User: My target is a phosphoesterase from Clostridia: MKIGVISDTHRMTRFIDKAIPYLKECDLIIHAGDNVIDSKYIHKMTEVGMMAVRGNCDFEDIEDELEFDIEGKNIFLCHGDKYGVKYNLYQLEKKAREVNADIVVFGHTHTPLVKEKDNILYLNPGSISIPRGVDYRSFIILDINDGKVSINEIRV

My starting minibinder is: MYEKLKKMVKKFEGIKKFLKRVLKDEKFQKEVAKNLTKEEVKVAKSMIEEMEEFLKENADKLKTKEEKELFEEIFEMYKGLLILDRLVAVMNQ

Co-folded model of the target and the binder:
């Protein structure tokens, strides 16, 4: 199953458009917030199903975190602001263990991250619109097949 | 580009410190949102639209460190306004 992972798009559709050719080839697209309205745009352009959570700058009345299973992997999706991810990952790691996550997807920092700790994979796609701490715009293509996880960081 | 960014920052200079505090301080942002008048909310929405249009138009036209810093200042003020608008909307439900 091929999954697009994108976050912190901040209503900047002309940067989002750079990801569309990759995202339209996915089976599912995950948006980690800021802004949820961008997931509607992405769905319109790709016709691919979306999973989205509310970020700290979102107005929609949807969940601010989700737990779901893909190919036997338990995914915890959040924006990350309520777990203080700008400072460190301690609270997010604690939550990940509490929910028995295999994969954690978050945003908020605008800084890409791929990190494995205690058999939990932590993914932040960065920002396609306003990157911080790096000089590239980014998102992730995640592939999950037969319990194997493959991560492709796309830089634009 | 520098002068364009500088003009935008100067236009909102009087509320810059206030909006930066809103962005960083959850107790303060809730207190402010609770006490905003309808007219203040209408003004905030107008500022959000103006800042959003500016940010979208110029995000990929930044060349210098100084331009990036000014752009980030505008973005921070914009986020402060968005948080207030969100909180007011939630409180009015």
């Amino acid at each position: 199953m091929k999954i697009g992972v994108i976050s912190d798009t901040h209503r900047m559709t002309r940067f989002i458009d750079k990801a569309i050719p990759y995202l339209k080839e996915c089976d599912l697209i995950i948006h980690a917030g800021d802004n949820v309205i961008d997931s509607k745009y992405i769905h319109k352009m790709t016709e691919v199903g979306m999973m989205a959570v509310r970020g700290n700058c979102d107005f929609e009345d949807i969940e601010d975190e989700l737990e779901f299973d893909i190919e036997g992997k338990n995914i915890f999706l959040c924006h990350g602001d309520k777990y203080g991810v700008k400072y460190n990952l301690y609270q997010l790691e604690k939550k990940a263990r509490e929910v028995n996550a295999d994969i954690v997807v978050f945003g908020h920092t605008h800084t890409p991250l791929v990190k494995e700790k205690d058999n939990i994979l932590y993914l932040n796609p960065g920002s396609i619109s306003i990157p911080r701490g790096v000089d590239y715009r980014s998102f992730i293509i995640l592939d999950i097949n037969d319990g194997k996880v493959s991560i492709n960081e796309i830089r634009v | 580009m520098y002068e364009k960014l500088k003009k935008m920052v100067k236009k909102f200079e009087g509320i810059k410190k206030f909006l930066k505090r809103v962005l960083k301080d959850e107790k303060f942002q809730k207190e402010v949102a609770k006490n905003l008048t309808k007219e203040e909310v209408k003004v905030a929405k107008s500022m959000i639209e103006e800042m959003e249009e500016f940010l979208k138009e110029n995000a990929d036209k930044l060349k210098t460190k100084e331009e990036k810093e000014l752009f980030e200042e505008i973005f921070e003020m914009y986020k402060g306004l968005l948080i207030l608008d969100r909180l007011v909307a939630v409180m009015n439900q």

How does it sit on the target?

Reply: Mainly through two helices. On helix 4, E52 forms a salt bridge with target R11, while K56 and A59 lie along target residues 11 to 15. The adjoining loop's D60 pairs with target R14. On helix 5, F71 and F75 meet target I130, E72 pairs with target R132, and R86 rests on target F59. All structures and binding outcomes here are computed predictions, not assay results.

User: Does K56Q bind better or worse?

Reply: Better; predicted binding improves. Glutamine stays against target M12 and trades a hydrogen bond to the target's R11 backbone for one to its R14 backbone. Removing a positive charge near these arginines may also help. This becomes the working design.

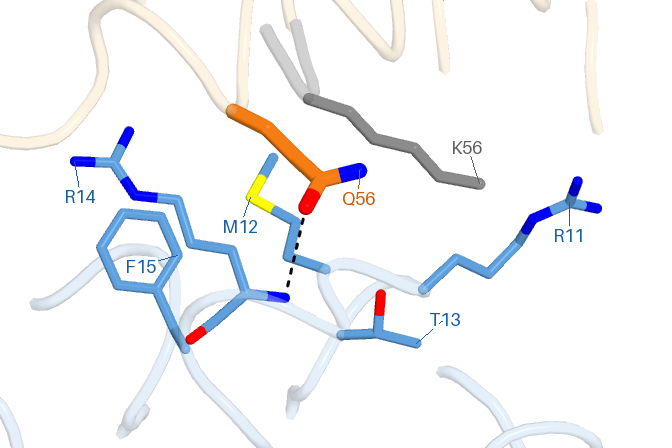
K56Q beside target residues R11 to F15, with the old side chain gray, the new one orange and the target blue. Here and below, any dashes link polar atoms that lie close in one sampled model; the discussion ignores those that don't recur across predictions.

User: Does E52T/I83L gain or lose affinity?

Reply: Neither; predicted affinity is about the same. Threonine gives up the salt bridge and only grazes target R11, while leucine on helix 5 covers target F59 as isoleucine did. That bridge may be dispensable. The working design stays.

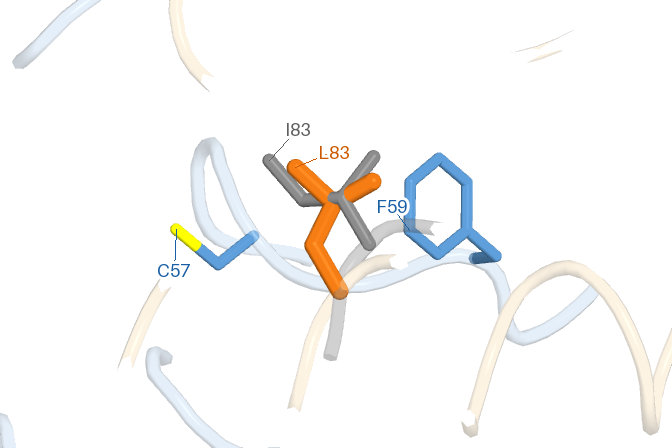
I83L beside target C57 and F59.

User: How would you characterise Q56E/M77Y?

Reply: Improved binding, as modelled. Glutamate hydrogen-bonds to the target backbone at T13 as well as R14, and its charge plausibly suits the nearby arginines. Neither residue at binder position 77 touches the target steadily, but the substitutions' effects cannot be separated. Both carry forward.

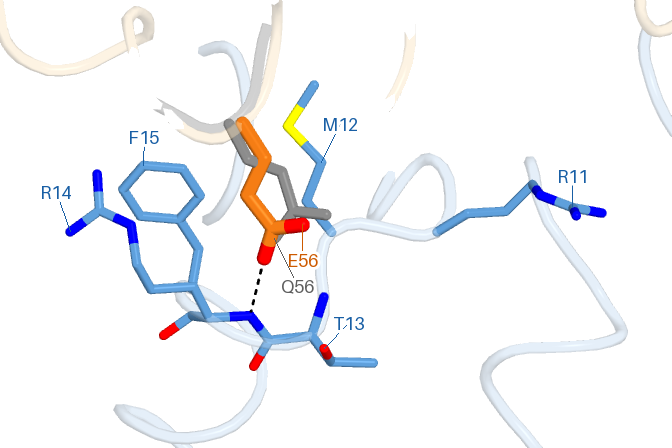
Q56E beside target residues R11 to F15.

User: Should I expect E56N to leave binding intact?

Reply: Expect a change for the worse. Asparagine still touches target R14 but loses the backbone hydrogen bonds and the contact with target M12, probably because it is one carbon shorter. The working design keeps E56.

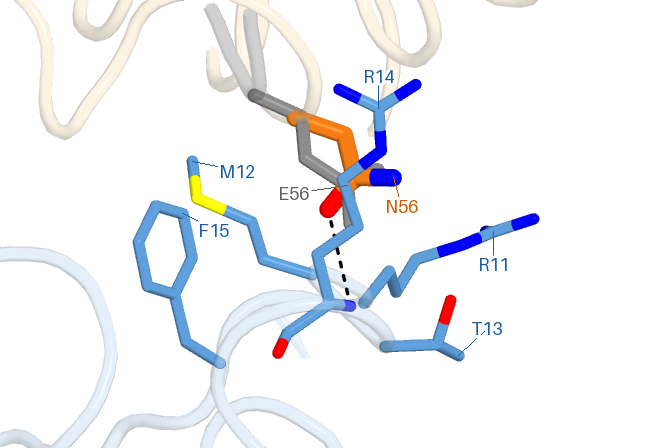
E56N beside target residues R11 to F15.

User: Is E56Q/E72W positive, negative or null for affinity?

Reply: Positive, the predictions suggest. Glutamine keeps the hydrogen bonds to the target's T13 and R14 backbone, so these apparently need no charge. Tryptophan replaces the salt bridge to target R132 with broad packing across target H110, I130 and R132, while binder E69 takes over the pairing. Both substitutions join the working design.

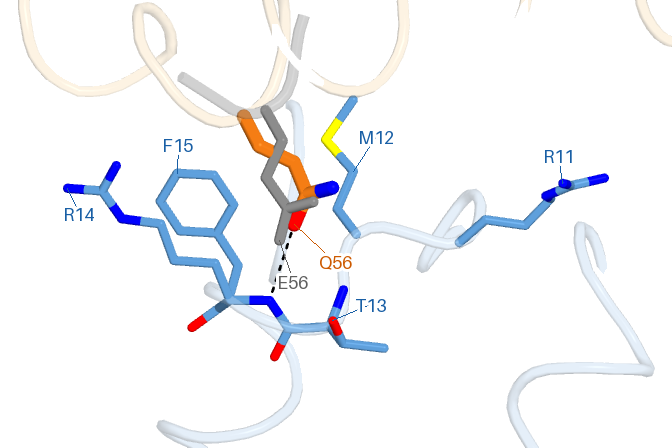
E56Q beside target residues R11 to F15.

User: Does I83M reduce the binder's hold?

Reply: Yes, the predicted hold is reduced. Methionine touches target C57 and F59 just as isoleucine does, so the contacts don't explain it. A more flexible side chain may cost more to fix in place. I83 stays.

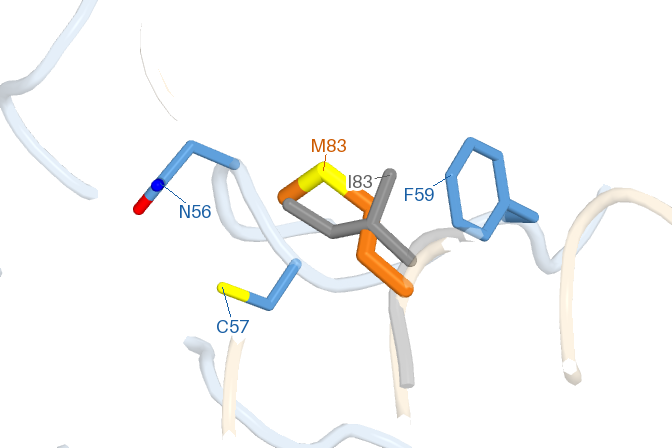
I83M beside target N56, C57 and F59.

User: Would E52D bind better or worse than the working design?

Reply: Worse; computed binding drops. The shorter aspartate retains the salt bridge with target R11, leaving no clear cause in the contacts. The working design keeps E52.

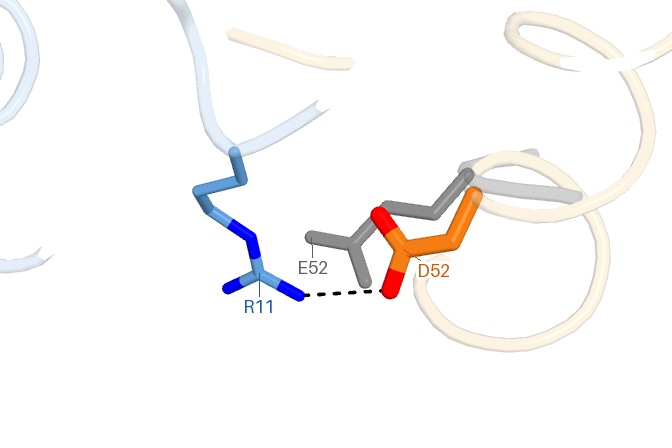
E52D beside target R11.

User: Does L82P/I83V gain or lose affinity?

Reply: It loses a great deal of predicted affinity. Proline still touches target R11, while the smaller valine keeps target F59 but no longer reaches C57. Proline lacks the backbone hydrogen that a helix relies on and may distort helix 5, though either substitution could contribute. Neither is kept.

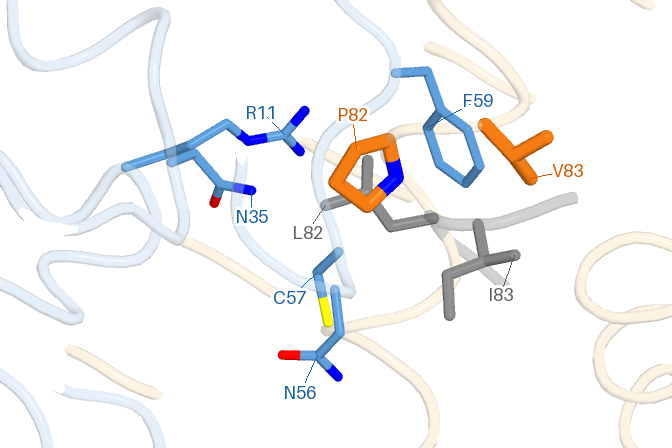
L82P/I83V beside target R11, N35, N56, C57 and F59.

User: What is the binding outcome of E57Q/L87H?

Reply: Strongly impaired binding, as modelled. Binder position 57 loses a marginal contact with target R14, and Q56 stops donating hydrogen bonds to the target backbone. Histidine still meets target F59, but may be too polar a partner for that ring. The blame cannot be divided, and both are dropped.

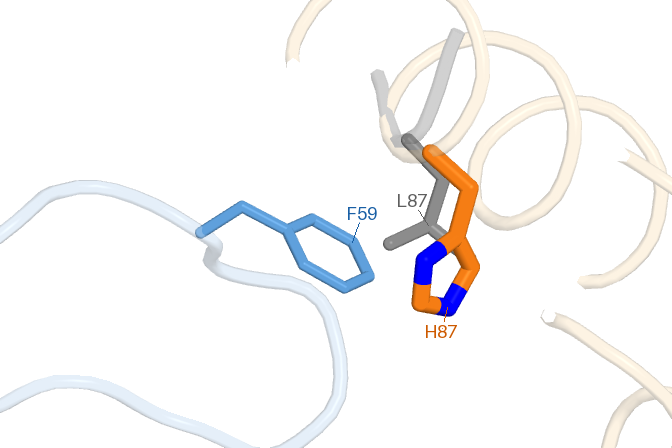
L87H beside target F59.

User: Should I expect F75M to change binding?

Reply: Yes, expect it to be much worse. Phenylalanine spans target H10, H110 and I130, whereas methionine misses H110. The broad, rigid ring probably seats helix 5 against these loops, and without it binder E69 also loses its bridge to target R132. F75 stays.

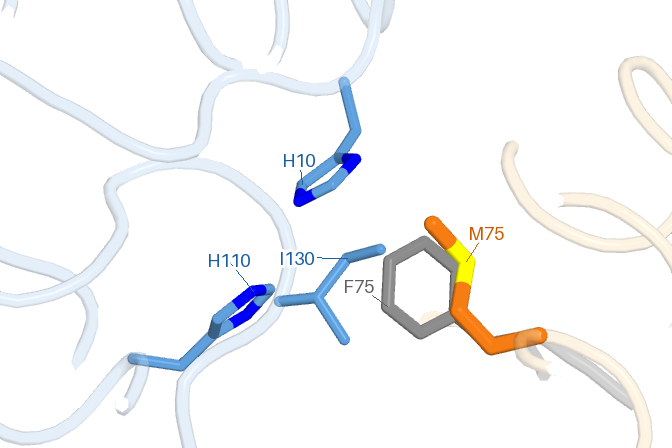
F75M beside target H10, H110 and I130.

User: Rate E57N/D60N as positive, negative or null.

Reply: Null, most likely, for predicted affinity. N60 stays on target F15, losing the salt bridge to target R14 but hydrogen-bonding to R137. Binder N57 and E53 now engage target R14, which may compensate. The working design is unchanged.

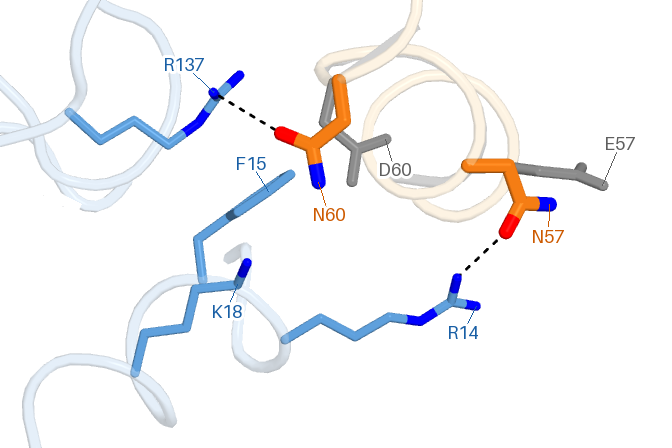
E57N/D60N beside target R14, F15, K18 and R137.

User: Does R86W/L87F reduce the hold?

Reply: Yes, the predicted hold falls sharply. Both new rings meet target F59, as the old side chains did, and tryptophan also reaches target E60. However, binder I83 loses target C57, so the added bulk may lift this end of helix 5. Neither is kept.

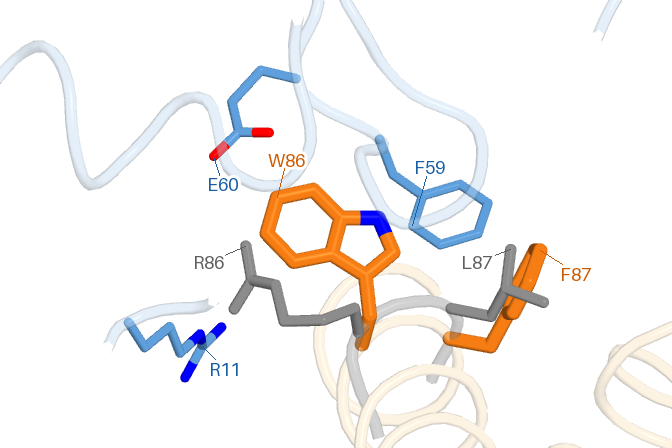
R86W/L87F beside target R11, F59 and E60.

User: Does L87P bind better or worse?

Reply: Far worse, by prediction. Proline still touches target F59, but binder I83, a turn away, comes off target C57. A disturbed helix 5 is the likely reason. L87 stays.

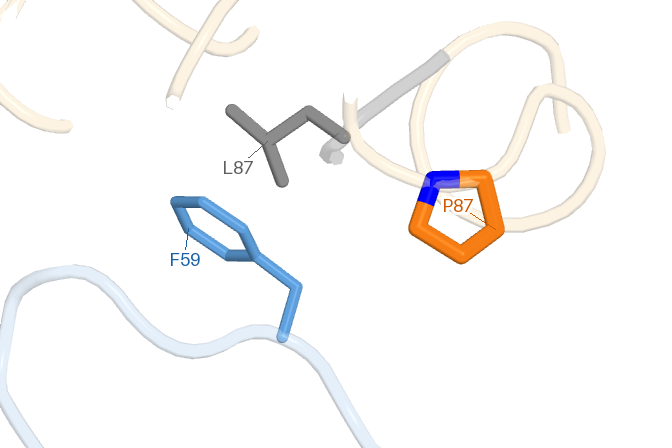
L87P beside target F59, with the old binder laid onto the new pose.

User: Does A59D/W72E gain or lose affinity?

Reply: It loses predicted affinity heavily. The design cannot be placed reliably on the target, so its contacts are unknown. Aspartate puts a charge where alanine sat against target F15, and glutamate removes the ring that covered target H110, I130 and R132. Either could hurt, and neither carries forward.

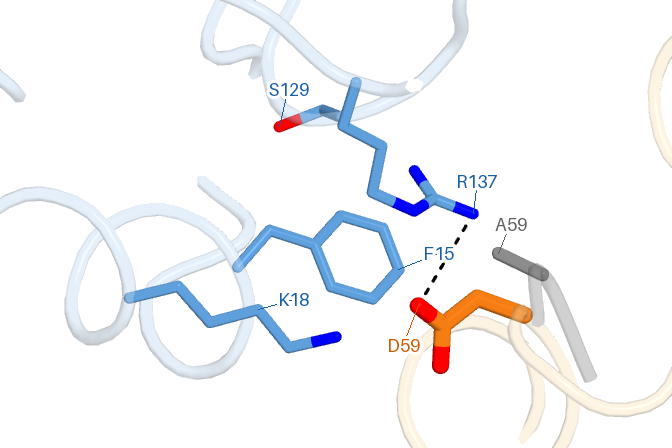
A59D beside target F15, K18, S129 and R137.

User: How would you characterise I83R?

Reply: Severely impaired binding, as computed. Arginine keeps target F59 and gains a hydrogen bond to the backbone of target N56, but loses target C57. The new bond apparently cannot repay putting a long, charged side chain in a nonpolar spot. I83 stays.

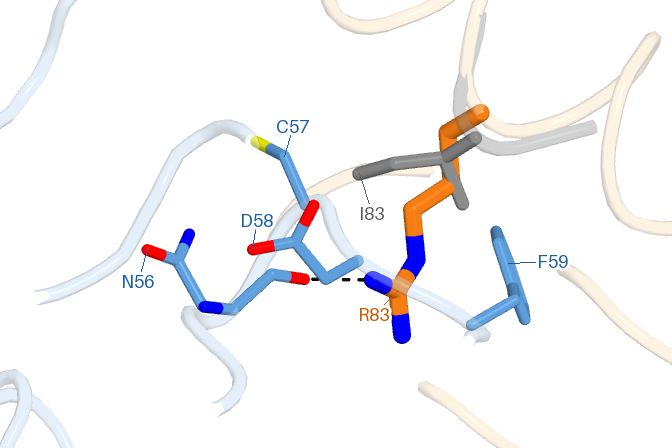
I83R beside target N56, C57, D58 and F59.

User: Should I expect E69L/F71W to leave binding intact?

Reply: Expect a large change for the worse. Leucine forfeits the salt bridge with target R132. Tryptophan keeps target I130 and adds M12, while binder D60 swings from target R14 to K18 and R137. The lost charge or the larger ring could be responsible. The working design takes neither.

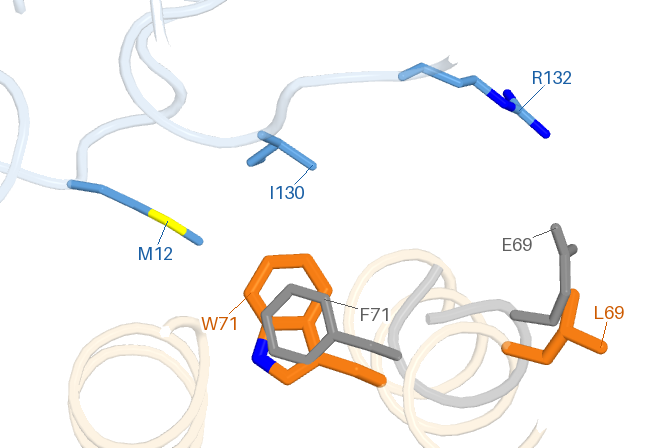
E69L/F71W beside target M12, I130 and R132.

User: Is E52R/W72M positive, negative or null?

Reply: Positive, most likely, for predicted affinity. Arginine gives up the salt bridge with target R11 yet lies against it despite their like charges, hydrogen-bonding to its backbone and to target T13. Methionine keeps target I130 and R132 but releases H110. The new hydrogen bonds may outweigh those losses, though neither substitution is tested alone. Both carry forward.

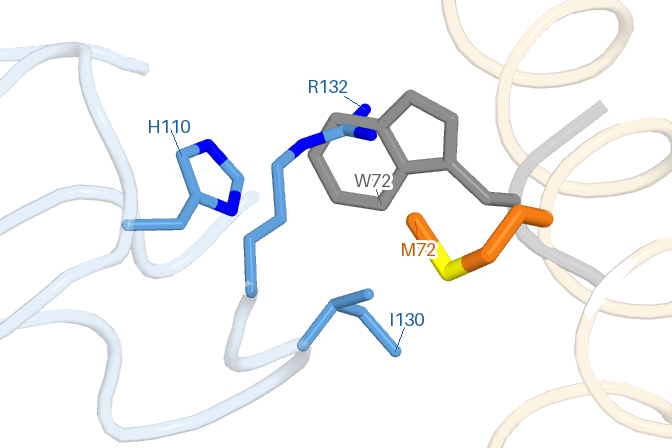
W72M beside target H110, I130 and R132.

User: Which design is best overall?

Reply: That one, which differs from the start by E52R/K56Q/E72M/M77Y. It is predicted to bind far better than the start, with a confidently modelled interface. Its sequence is: MYEKLKKMVKKFEGIKKFLKRVLKDEKFQKEVAKNLTKEEVKVAKSMIEEMREFLQENADKLKTKEEKELFMEIFEYYKGLLILDRLVAVMNQ

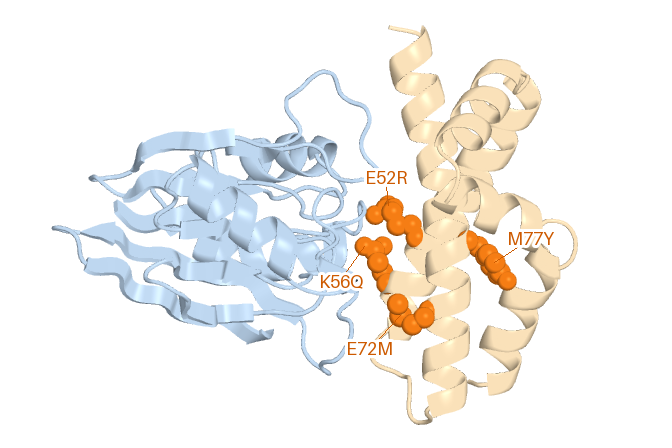
The final complex, with the target pale blue, the binder pale orange and side chains that differ from the start as orange spheres.

User: What does this target want from a binder?

Reply: On helix 4, the predictions favor side chains long enough to hydrogen-bond to the target backbone from R11 to R14: glutamine or glutamate at 56, and possibly arginine at 52. A small alanine at 59 fits against target F15, while binder positions 57 and 60 tolerate neutral polar replacements.

On helix 5, they favor phenylalanine at 75 against target H10, H110 and I130, with binder F71 and a large nonpolar residue at 72 alongside. An acid at binder position 69 or 76 can pair with target R132. Around target C57 and F59, they favor branched aliphatic side chains: isoleucine or perhaps leucine at 83, and leucine at 87.

They disfavor aspartate at 52, lysine or asparagine at 56, methionine at 75, methionine or arginine at 83, paired aromatics at 86 and 87, and proline within helix 5.